# Fitting an antibody to the charged and aromatic surface of protein cef

The site on protein cef posed a mixed chemical problem. Its strands displayed aromatic and aliphatic side chains among acidic glutamates, while a loop near the N-terminus placed lysine and arginine beside more hydrophobic residues. A binder had to cover the oily patches while accommodating charges of both signs.

Target sequence: MKRKIVQNCTNDEFEDVLFDPNLVVVQKEHTSKFTHLTSVYVYEKVGDKQPIYGVFREITEDGTTYWKEIY

Starting antibody Fv: VH: QVQLQQSGPRLVRPSQTLSLTCAISGDSISSYRSEWSWIRQSPSRGLEWLGRTDSRRPWLDDYAVSVKSRITVNPDTSRNQFTLQLNSVTPEDTALYYCARVVISYGSLKFYIDYWGQGTLVTVSS VL: QSALTQPASVSGSPGQSITISCTGTSSDIGGFNFVSWYQQHPDKAPKVLLYEFNKRLSGVSSRFSGSKSGNTASLTISGLQAEDQADYHCSSLTIYGDVVFGGGTKLTVL

Folding the sequences together gives this model.
């Protein structure tokens, strides 16, 4: 499947994924003058080249938003 | 300051491969929140998105259904450029081709195309 | 053939307001607020005016405004001027990540 689906995500759903010890995840941070983005990519198994979904938190001066991308 | 400079042939014969290159200056192909696309325009069909590359997340590369079987968009991070290859062209592929930078952020709800190449009018004809 | 439907043409006199519609589906216009509008003068690349259906890019005149209801987005140009004569395109990012365009609208200033 090459298409992605974007969905809303709550803070609780984001934290459930980020802190779940049973998930295979890669966490990435991007910080600029205006934004702080935390990206949590979930993989089916260790060594996979593509994630199966991701959850995201973006902090800006306008507030914090969360979303999920399904791959 | 950001400039997209296109190069490639303006005349291509039917059944051949159309190849165009877009060189990026003033920005990086790997920049945060940017996707790089090819878009074409014809009098009969208007603007038509063809495909994208995301050098940071290559699993997100995708193409329009109408051309998916014939198209490749390839990044070249070492040269800070990306290419279009469209195979098996017909006269219906005659169009003005643009490369473009797409700014996208789902969290900040941004989607727009802010920099376009100069355009290359490609004629497919015998 | 265009994924989004725009009127082929619209006209107005200097000083008037005009509105250009862009209608899609729940998978594009109706799915997210990812709608952008572009102005294109002859022989030039498109220039973005609005994103998120109603937010202006820096340097874009406040005479350009946008709205959205259901599957239809609208661009309104108030205080119409001669230099507004151009083609106008709407675009959407679909819920699947595709970029789609309207067929374009030719604005004639009378």
């Amino acid at each position: 499947m090459k298409r992605k689906i974007v969905q809303n995500c709550t803070n609780d759903e984001f934290e459930d994924v980020l802190f779940d010890p049973n998930l295979v995840v890669v966490q990435k941070e991007h910080t600029s003058k205006f934004t702080h983005l935390t990206s949590v990519y979930v993989y089916e198994k260790v060594g996979d080249k593509q994630p199966i979904y991701g959850v995201f938190r973006e902090i800006t001066e306008d507030g914090t938003t969360y979303w999920k991308e399904i791959y | 300051q950001v400039q997209l400079q296109q190069s490639g042939p303006r005349l291509v014969r039917p059944s051949q491969t159309l190849s165009l290159t877009c060189a990026i200056s003033g920005d990086s192909i790997s920049s945060y929140r940017s996707e790089w696309s090819w878009i074409r325009q014809s009098p009969s069909r208007g603007l038509e998105w063809l495909g994208r590359t995301d050098s940071r997340r290559p699993w997100l590369d995708d193409y329009a259904v109408s051309v998916k079987s014939r198209i490749t968009v390839n990044p070249d991070t070492s040269r800070n450029q990306f290419t279009l290859q469209l195979n098996s062209v017909t006269p219906e592929d005659t169009a003005l081709y643009y490369c473009a930078r797409v700014v996208i952020s789902y969290g900040s709800l941004k989607f727009y195309i802010d920099y376009w190449g100069q355009g290359t009018l490609v004629t497919v004809s015998s | 053939q265009s994924a989004l439907t725009q009127p082929a043409s619209v006209s107005g006199s200097p000083g008037q307001s005009i509105t250009i519609s862009c209608t899609g589906t729940s998978s594009d216009i109706g799915g997210f607020n990812f709608v952008s509008w572009y102005q294109q003068h002859p022989d030039k690349a498109p220039k973005v005016l609005l994103y998120e259906f109603n937010k202006r890019l820096s340097g874009v005149s406040s005479r350009f405004s946008g709205s959205k209801s259901g599957n239809t987005a609208s661009l309104t140009i108030s205080g119409l001027q001669a230099e507004d004569q151009a083609d106008y395109h709407c675009s959407s990012l679909t819920i699947y990540g595709d970029v789609v365009f309207g067929g374009g609208t030719k604005l004639t200033v009378l």

All structures and binding outcomes described here were computational predictions, not measurements. Binder residues are marked VH or VL, and numbering is sequential along each chain rather than by an antibody scheme. Each trial altered the current lead, meaning the best design so far, initially the starting Fv.

## 1. VH Gly107→Leu

VH Gly107, in CDR-H3, hydrogen-bonded through its backbone to target Thr65. With leucine there, the binder was predicted to underperform the current lead.

The variant could not be placed reliably on the target. Glycine needs little room and permits unusual backbone angles, so leucine may have crowded the site or strained the loop.

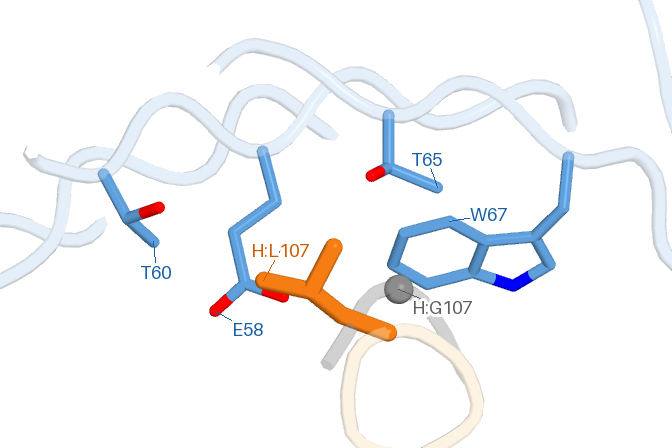
VH Gly107→Leu near target Glu58, Thr60, Thr65 and Trp67, with the old residue gray, the new one orange and target residues blue. These views use one predicted model apiece and draw its polar contacts as dashes; some don't hold up in repeat predictions, and the text doesn't count them.

## 2. VH Tyr32→Ser / VH Gly107→Asn

VH Tyr32, in CDR-H1, rested against target His30 and Leu37, while VH Gly107 bonded to target Thr65. After these changes, the binder was expected to hold the target more loosely than the current lead.

No dependable binding geometry emerged. Serine lacks a ring to cover that patch, and asparagine might have restricted CDR-H3, so either could have been responsible.

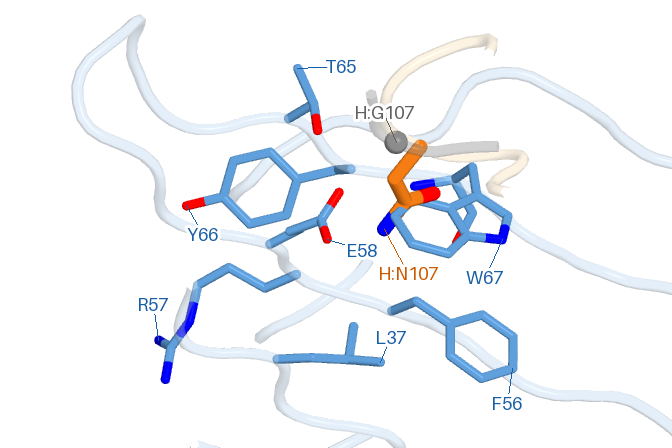
VH Gly107→Asn, overlaid on the earlier pose, near target Phe56, Glu58, Thr65 and Trp67.

## 3. VH Arg33→Asn / VH Gly107→Phe

VH Arg33, in CDR-H1, formed a salt bridge with target Glu58, and VH Gly107 supplied its backbone bond to target Thr65. Placed in the current lead, the pair shifted predicted binding unfavorably.

The new contacts were uncertain. Losing the positive charge was a plausible cost, but so was replacing glycine with a bulky ring.

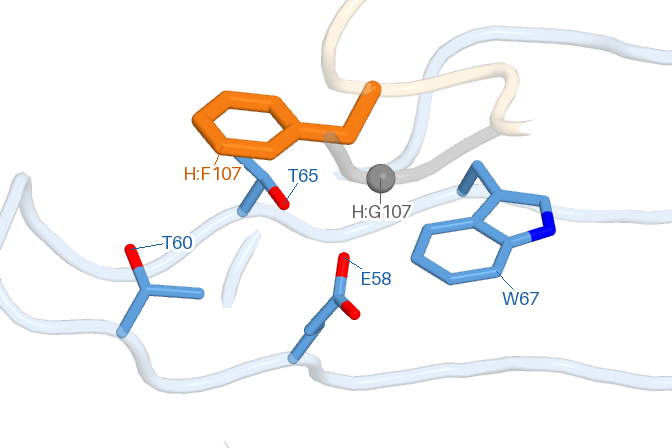
VH Gly107→Phe beside target Glu58, Thr60, Thr65 and Trp67.

## 4. VH Arg33→Gln / VH Trp59→Ile

VH Arg33 paired with target Glu58, and VH Trp59, in CDR-H2, lay across target Tyr41, Gln50, Pro51 and Tyr71. The modelled variant underperformed the current lead.

Its position was unresolved. Glutamine cannot form a salt bridge, and isoleucine cannot reproduce tryptophan's broad, flat face; either loss could have mattered.

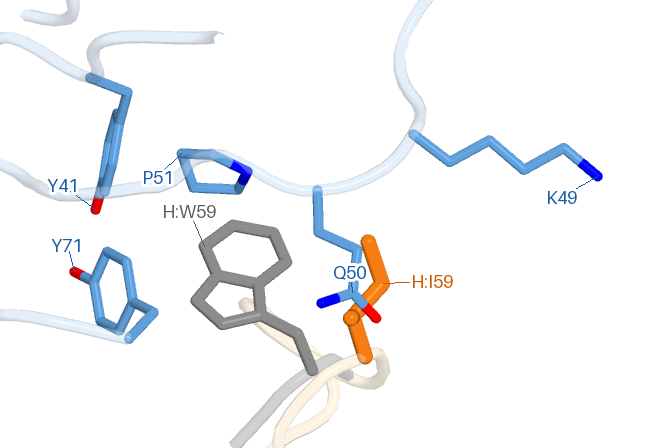
VH Trp59→Ile, overlaid on the earlier pose, among target Tyr41, Gln50, Pro51 and Tyr71.

## 5. VH Tyr32→Asn / VL Phe32→Leu

VH Tyr32 covered target His30 and Leu37, while VL Phe32, in CDR-L1, touched target Val6. With both rings replaced, the predicted hold was looser than the current lead's.

No trustworthy arrangement was found. Reduced nonpolar coverage was a likely cause, though the two changes could not be separated.

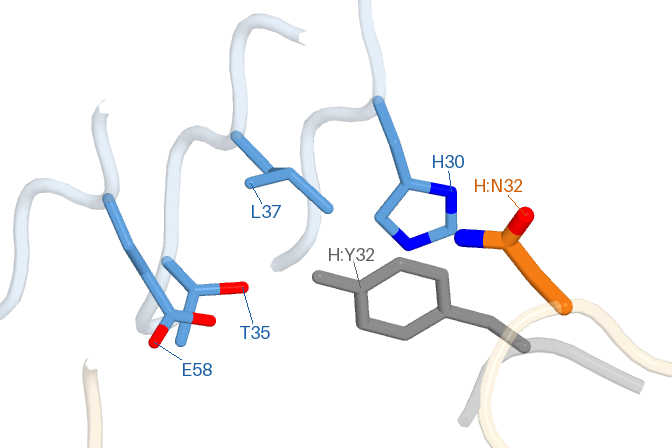
VH Tyr32→Asn near target His30, Thr35, Leu37 and Glu58.

## 6. VH Trp59→Ser / VH Tyr106→Glu

VH Trp59 covered the patch around target Pro51. VH Tyr106, in CDR-H3, lay against target Lys4, Val6 and Trp67 and hydrogen-bonded to that lysine. Introducing serine and glutamate into the current lead moved computed binding unfavorably.

The complex was poorly defined. Glutamate could in principle attract lysine, but any such benefit apparently failed to repay the loss of two aromatic surfaces.

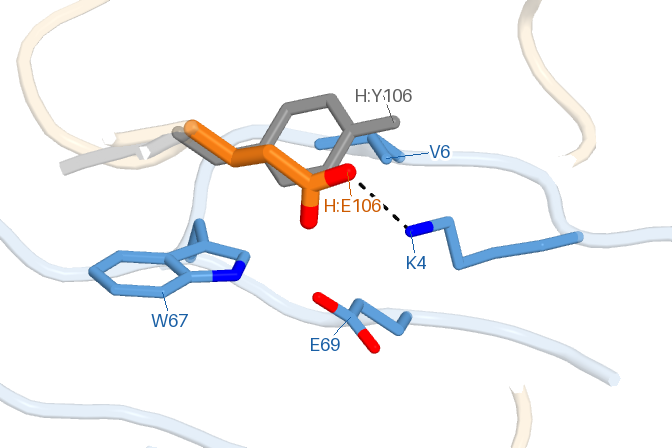
VH Tyr106→Glu among target Lys4, Val6, Trp67 and Glu69.

## 7. VH Tyr32→Asn / VH Tyr106→Trp

VH Tyr32 met target His30 and Leu37, and VH Tyr106 met target Lys4, Val6 and Trp67. Assessed together, their replacements were predicted to fall short of the current lead.

New contacts could not be assigned. Tryptophan might have been too large, but the ring lost from VH position 32 could equally have explained the result.

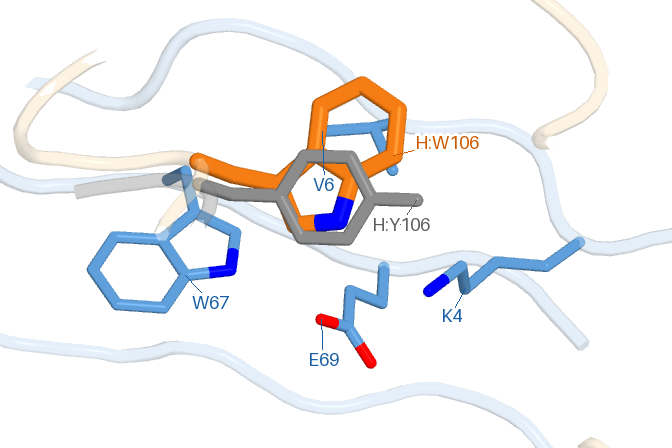
VH Tyr106→Trp among target Lys4, Val6, Trp67 and Glu69.

## 8. VH Tyr32→Phe

This change removed only the hydroxyl from the ring touching target His30 and Leu37. Afterward, the binder was predicted to hold the target more tightly than the current lead.

Phenylalanine preserved that packing. Elsewhere, VH Arg57 gained a hydrogen bond to target Tyr41, and VH Ser108 lost its backbone bond to target Glu58. A less polar ring may have been easier to bury, since a hydroxyl must shed water to enter an interface. The variant became the current lead.

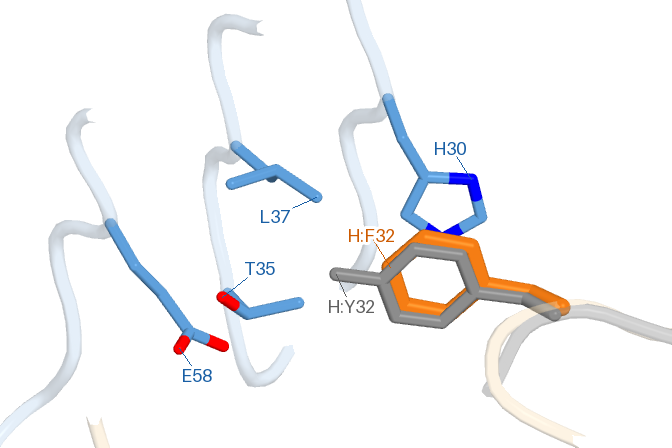
VH Tyr32→Phe near target His30, Thr35, Leu37 and Glu58.

## 9. VH Asp61→Tyr / VL Asp98→Ser

In the current lead, VH Asp61 of CDR-H2 had no persistent target contact, while VL Asp98 of CDR-L3 formed a salt bridge with target Arg3. Replacing both shifted predicted binding very unfavorably.

The variant had no reliable placement. Removing two negative charges may have weakened attraction to the target's basic loop, although the added tyrosine could also have disturbed CDR-H2.

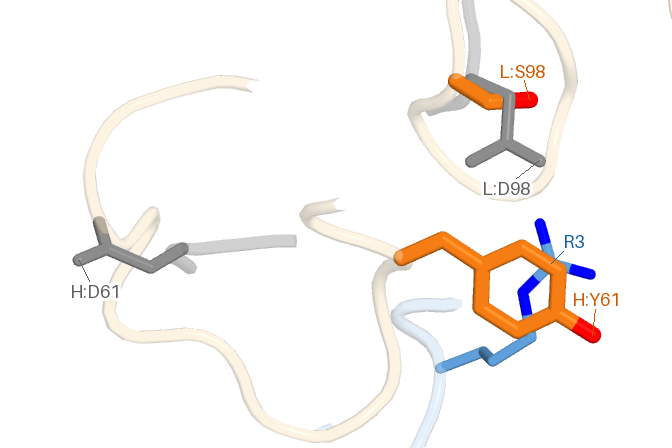
VL Asp98→Ser / VH Asp61→Tyr, overlaid on the earlier pose, with target Arg3.

## 10. VL Phe32→Tyr

VL Phe32 had touched target Val6 at the start but made no consistent contact in the current lead. With tyrosine there, the modelled binder outperformed that lead.

The new residue hydrogen-bonded to the backbone of target Ile5 and nestled against target Ile5 and Gln7. The hydroxyl probably anchored the ring to the loop. Thus the group removed in trial 8 appeared useful where it found a partner. This change was carried forward.

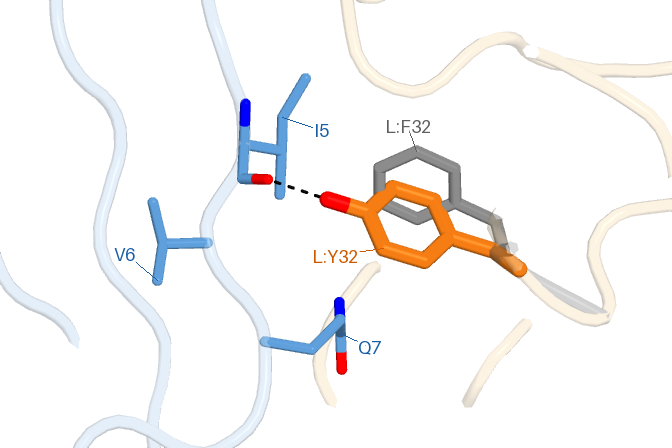
VL Phe32→Tyr beside target Ile5, Val6 and Gln7.

## 11. VH Phe32→Asn

VH Phe32 still covered target His30 and Leu37. After its change to asparagine, the expected grip was far looser than the current lead's.

No credible complex emerged. Unlike trials 5 and 7, this trial isolated asparagine at the position. Together with phenylalanine's advantage over tyrosine, it suggested that the patch favored a large, nonpolar surface.

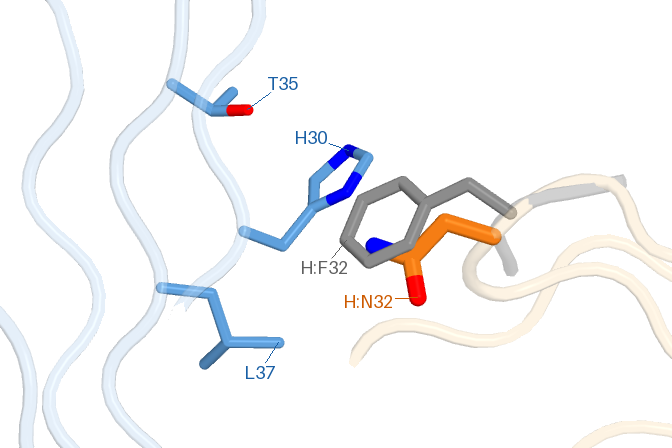
VH Phe32→Asn near target His30, Thr35 and Leu37.

## 12. VH Arg57→Phe / VH Tyr106→Phe

VH Arg57, in CDR-H2, leaned on target Tyr41 and formed a salt bridge with target Glu69, but sat near the positive target Arg3. VH Tyr106 now touched target Ile5 and Trp67, hydrogen-bonding to target Arg3 and, through its backbone, target Gln7. Placed in the current lead, the phenylalanines sharply worsened computed binding.

The resulting geometry was uncertain. Any relief of charge repulsion was probably outweighed by lost polar interactions at one or both positions.

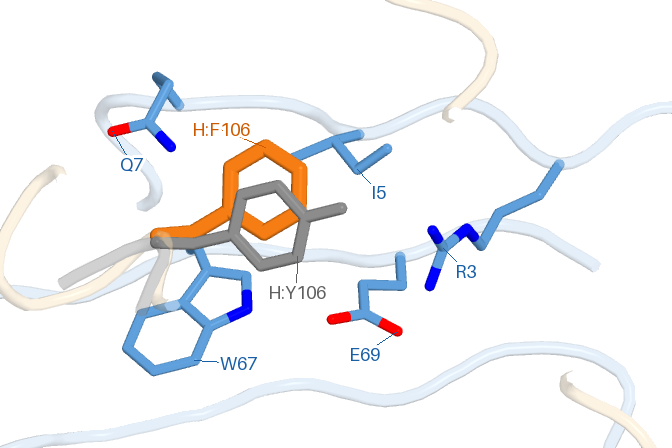
VH Tyr106→Phe, overlaid on the earlier pose, among target Arg3, Ile5, Gln7 and Trp67.

## 13. VH Ile104→Val / VH Ser105→Asn

In CDR-H3, VH Ile104 made no lasting target contact, and VH Ser105 only grazed target Glu58. With both changed, the binder was predicted to outperform the current lead by a wide margin.

VH Asn105 hydrogen-bonded to target Glu58, while VH Val104 remained unengaged. VH Arg57 gained a hydrogen bond to target Tyr71, VH Tyr106 settled against target Val6, and VL Tyr32 bonded to that valine's backbone. Target Arg3 no longer lay close to VH Arg52 and VH Arg57, and lost its contact with VH Leu60.

Asparagine's longer reach and reduced repulsion may both have helped, but valine could also have reshaped the loop. Both changes were kept.

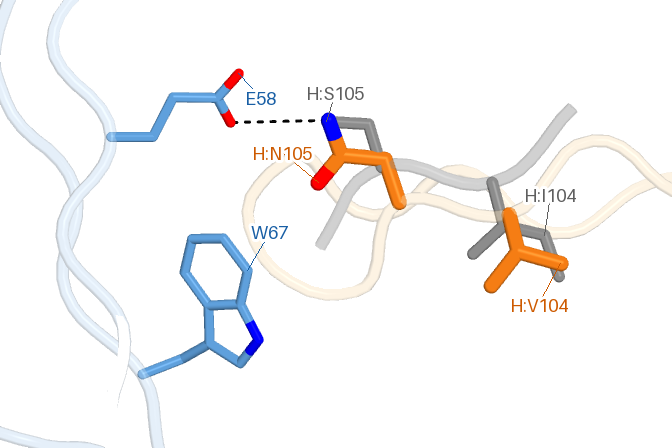
VH Ser105→Asn / VH Ile104→Val near target Glu58 and Trp67.

## 14. VH Arg57→Phe

VH Arg57 now hydrogen-bonded to target Tyr41 and Tyr71, lay against the former and paired with target Glu69. After the change, the modelled binder held on far more loosely than the current lead.

Phenylalanine merely brushed target Lys28 and Tyr41, and new packing between VH Tyr106 and target Trp67 did not compensate. Despite its aromatic surroundings, this position seemed to need arginine's charge and hydrogen-bond donors.

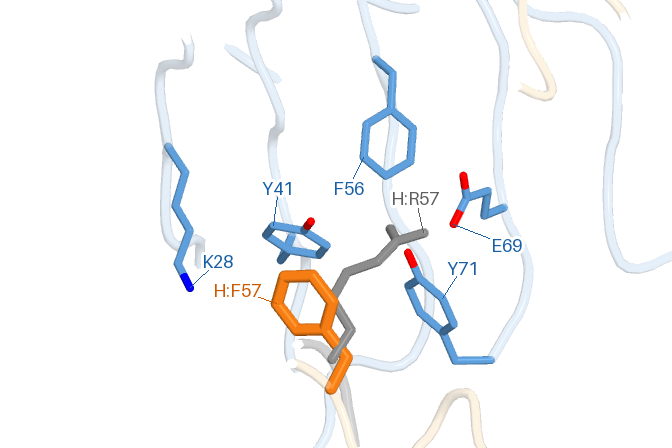
VH Arg57→Phe among target Lys28, Tyr41, Glu69 and Tyr71.

## 15. VL Ile95→Leu

VL Ile95, in CDR-L3, rested on target Lys4 and shared a backbone-to-backbone hydrogen bond with target Ile5. Leucine, placed in the current lead, left predicted binding about where it was.

The same contacts persisted, probably because the backbone bond did not depend on side-chain branching and leucine offered similar bulk. Isoleucine was retained.

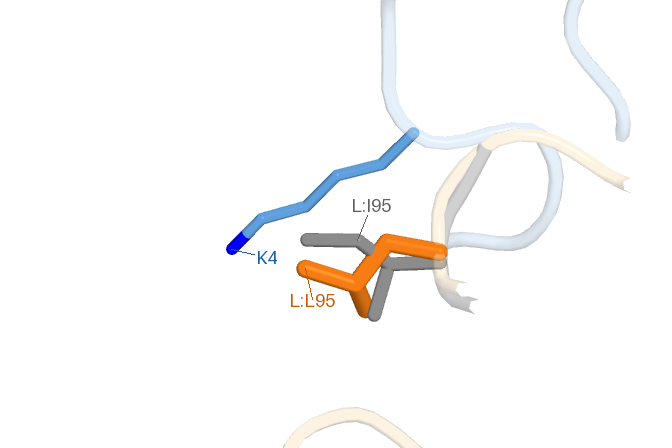
VL Ile95→Leu beside target Lys4.

## 16. VH Leu109→His / VL Gly31→Glu

Neither VH Leu109, in CDR-H3, nor VL Gly31, in CDR-L1, consistently touched the target. With both replaced, the binder outperformed the current lead in the prediction.

VL Glu31 formed a salt bridge with target Lys4, VL Leu93 gained packing against target Ile5, and VH His109 found no stable target partner. The new charge pair was a plausible explanation, although an indirect contribution from histidine could not be excluded. Both changes were carried forward.

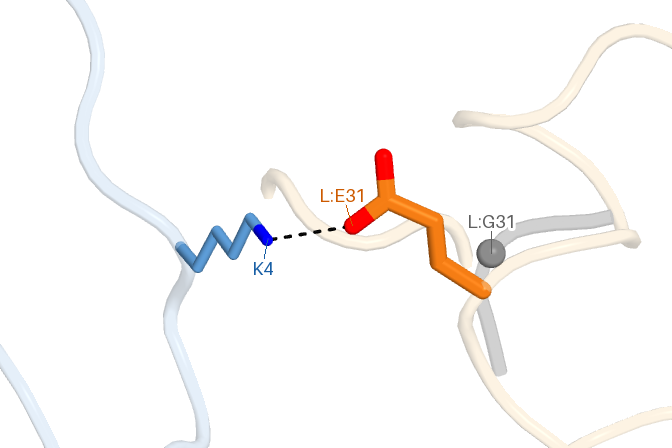
VL Gly31→Glu beside target Lys4.

## What the predictions favored

The best design came from trial 16 and was predicted to bind far better than the start, with a confidently modelled interface. It carried VH Tyr32→Phe / VH Ile104→Val / VH Ser105→Asn / VH Leu109→His / VL Gly31→Glu / VL Phe32→Tyr.

Final sequence: VH: QVQLQQSGPRLVRPSQTLSLTCAISGDSISSFRSEWSWIRQSPSRGLEWLGRTDSRRPWLDDYAVSVKSRITVNPDTSRNQFTLQLNSVTPEDTALYYCARVVVNYGSHKFYIDYWGQGTLVTVSS VL: QSALTQPASVSGSPGQSITISCTGTSSDIGEYNFVSWYQQHPDKAPKVLLYEFNKRLSGVSSRFSGSKSGNTASLTISGLQAEDQADYHCSSLTIYGDVVFGGGTKLTVL

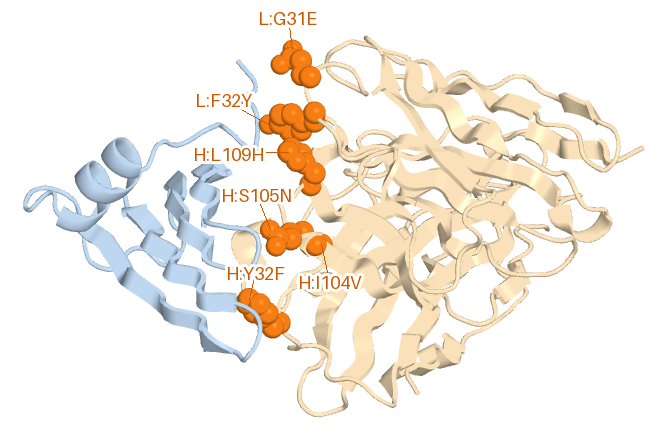
The final complex, with the target pale blue, the binder pale orange and side chains that differ from the start as orange spheres.

Along the target's strands, the predictions favored a nonpolar ring at VH 32 against target His30 and Leu37, and arginine at VH 57 to engage target Glu69, Tyr41 and Tyr71. Target Glu58 was met by a positive charge from VH Arg33 and a hydrogen-bond donor from VH Asn105. VH Trp59 and VH Tyr106 provided aromatic cover around target Pro51 and Val6, respectively. These last four binder positions were changed only in pairs, so their individual requirements were less certain.

Along the target's basic loop, the predictions favored tyrosine at VL 32 to reach the backbone, accepted isoleucine or leucine at VL 95, and appeared to welcome an acid at VL 31 opposite target Lys4. VL Leu93 and VL Tyr96 completed the packing there.

The predictions argued against bulk at VH 107, a small polar residue at VH 32 and an uncharged ring at VH 57. More broadly, they favored preserving aromatic cover and salt bridges while adding polar groups where the target offered a partner.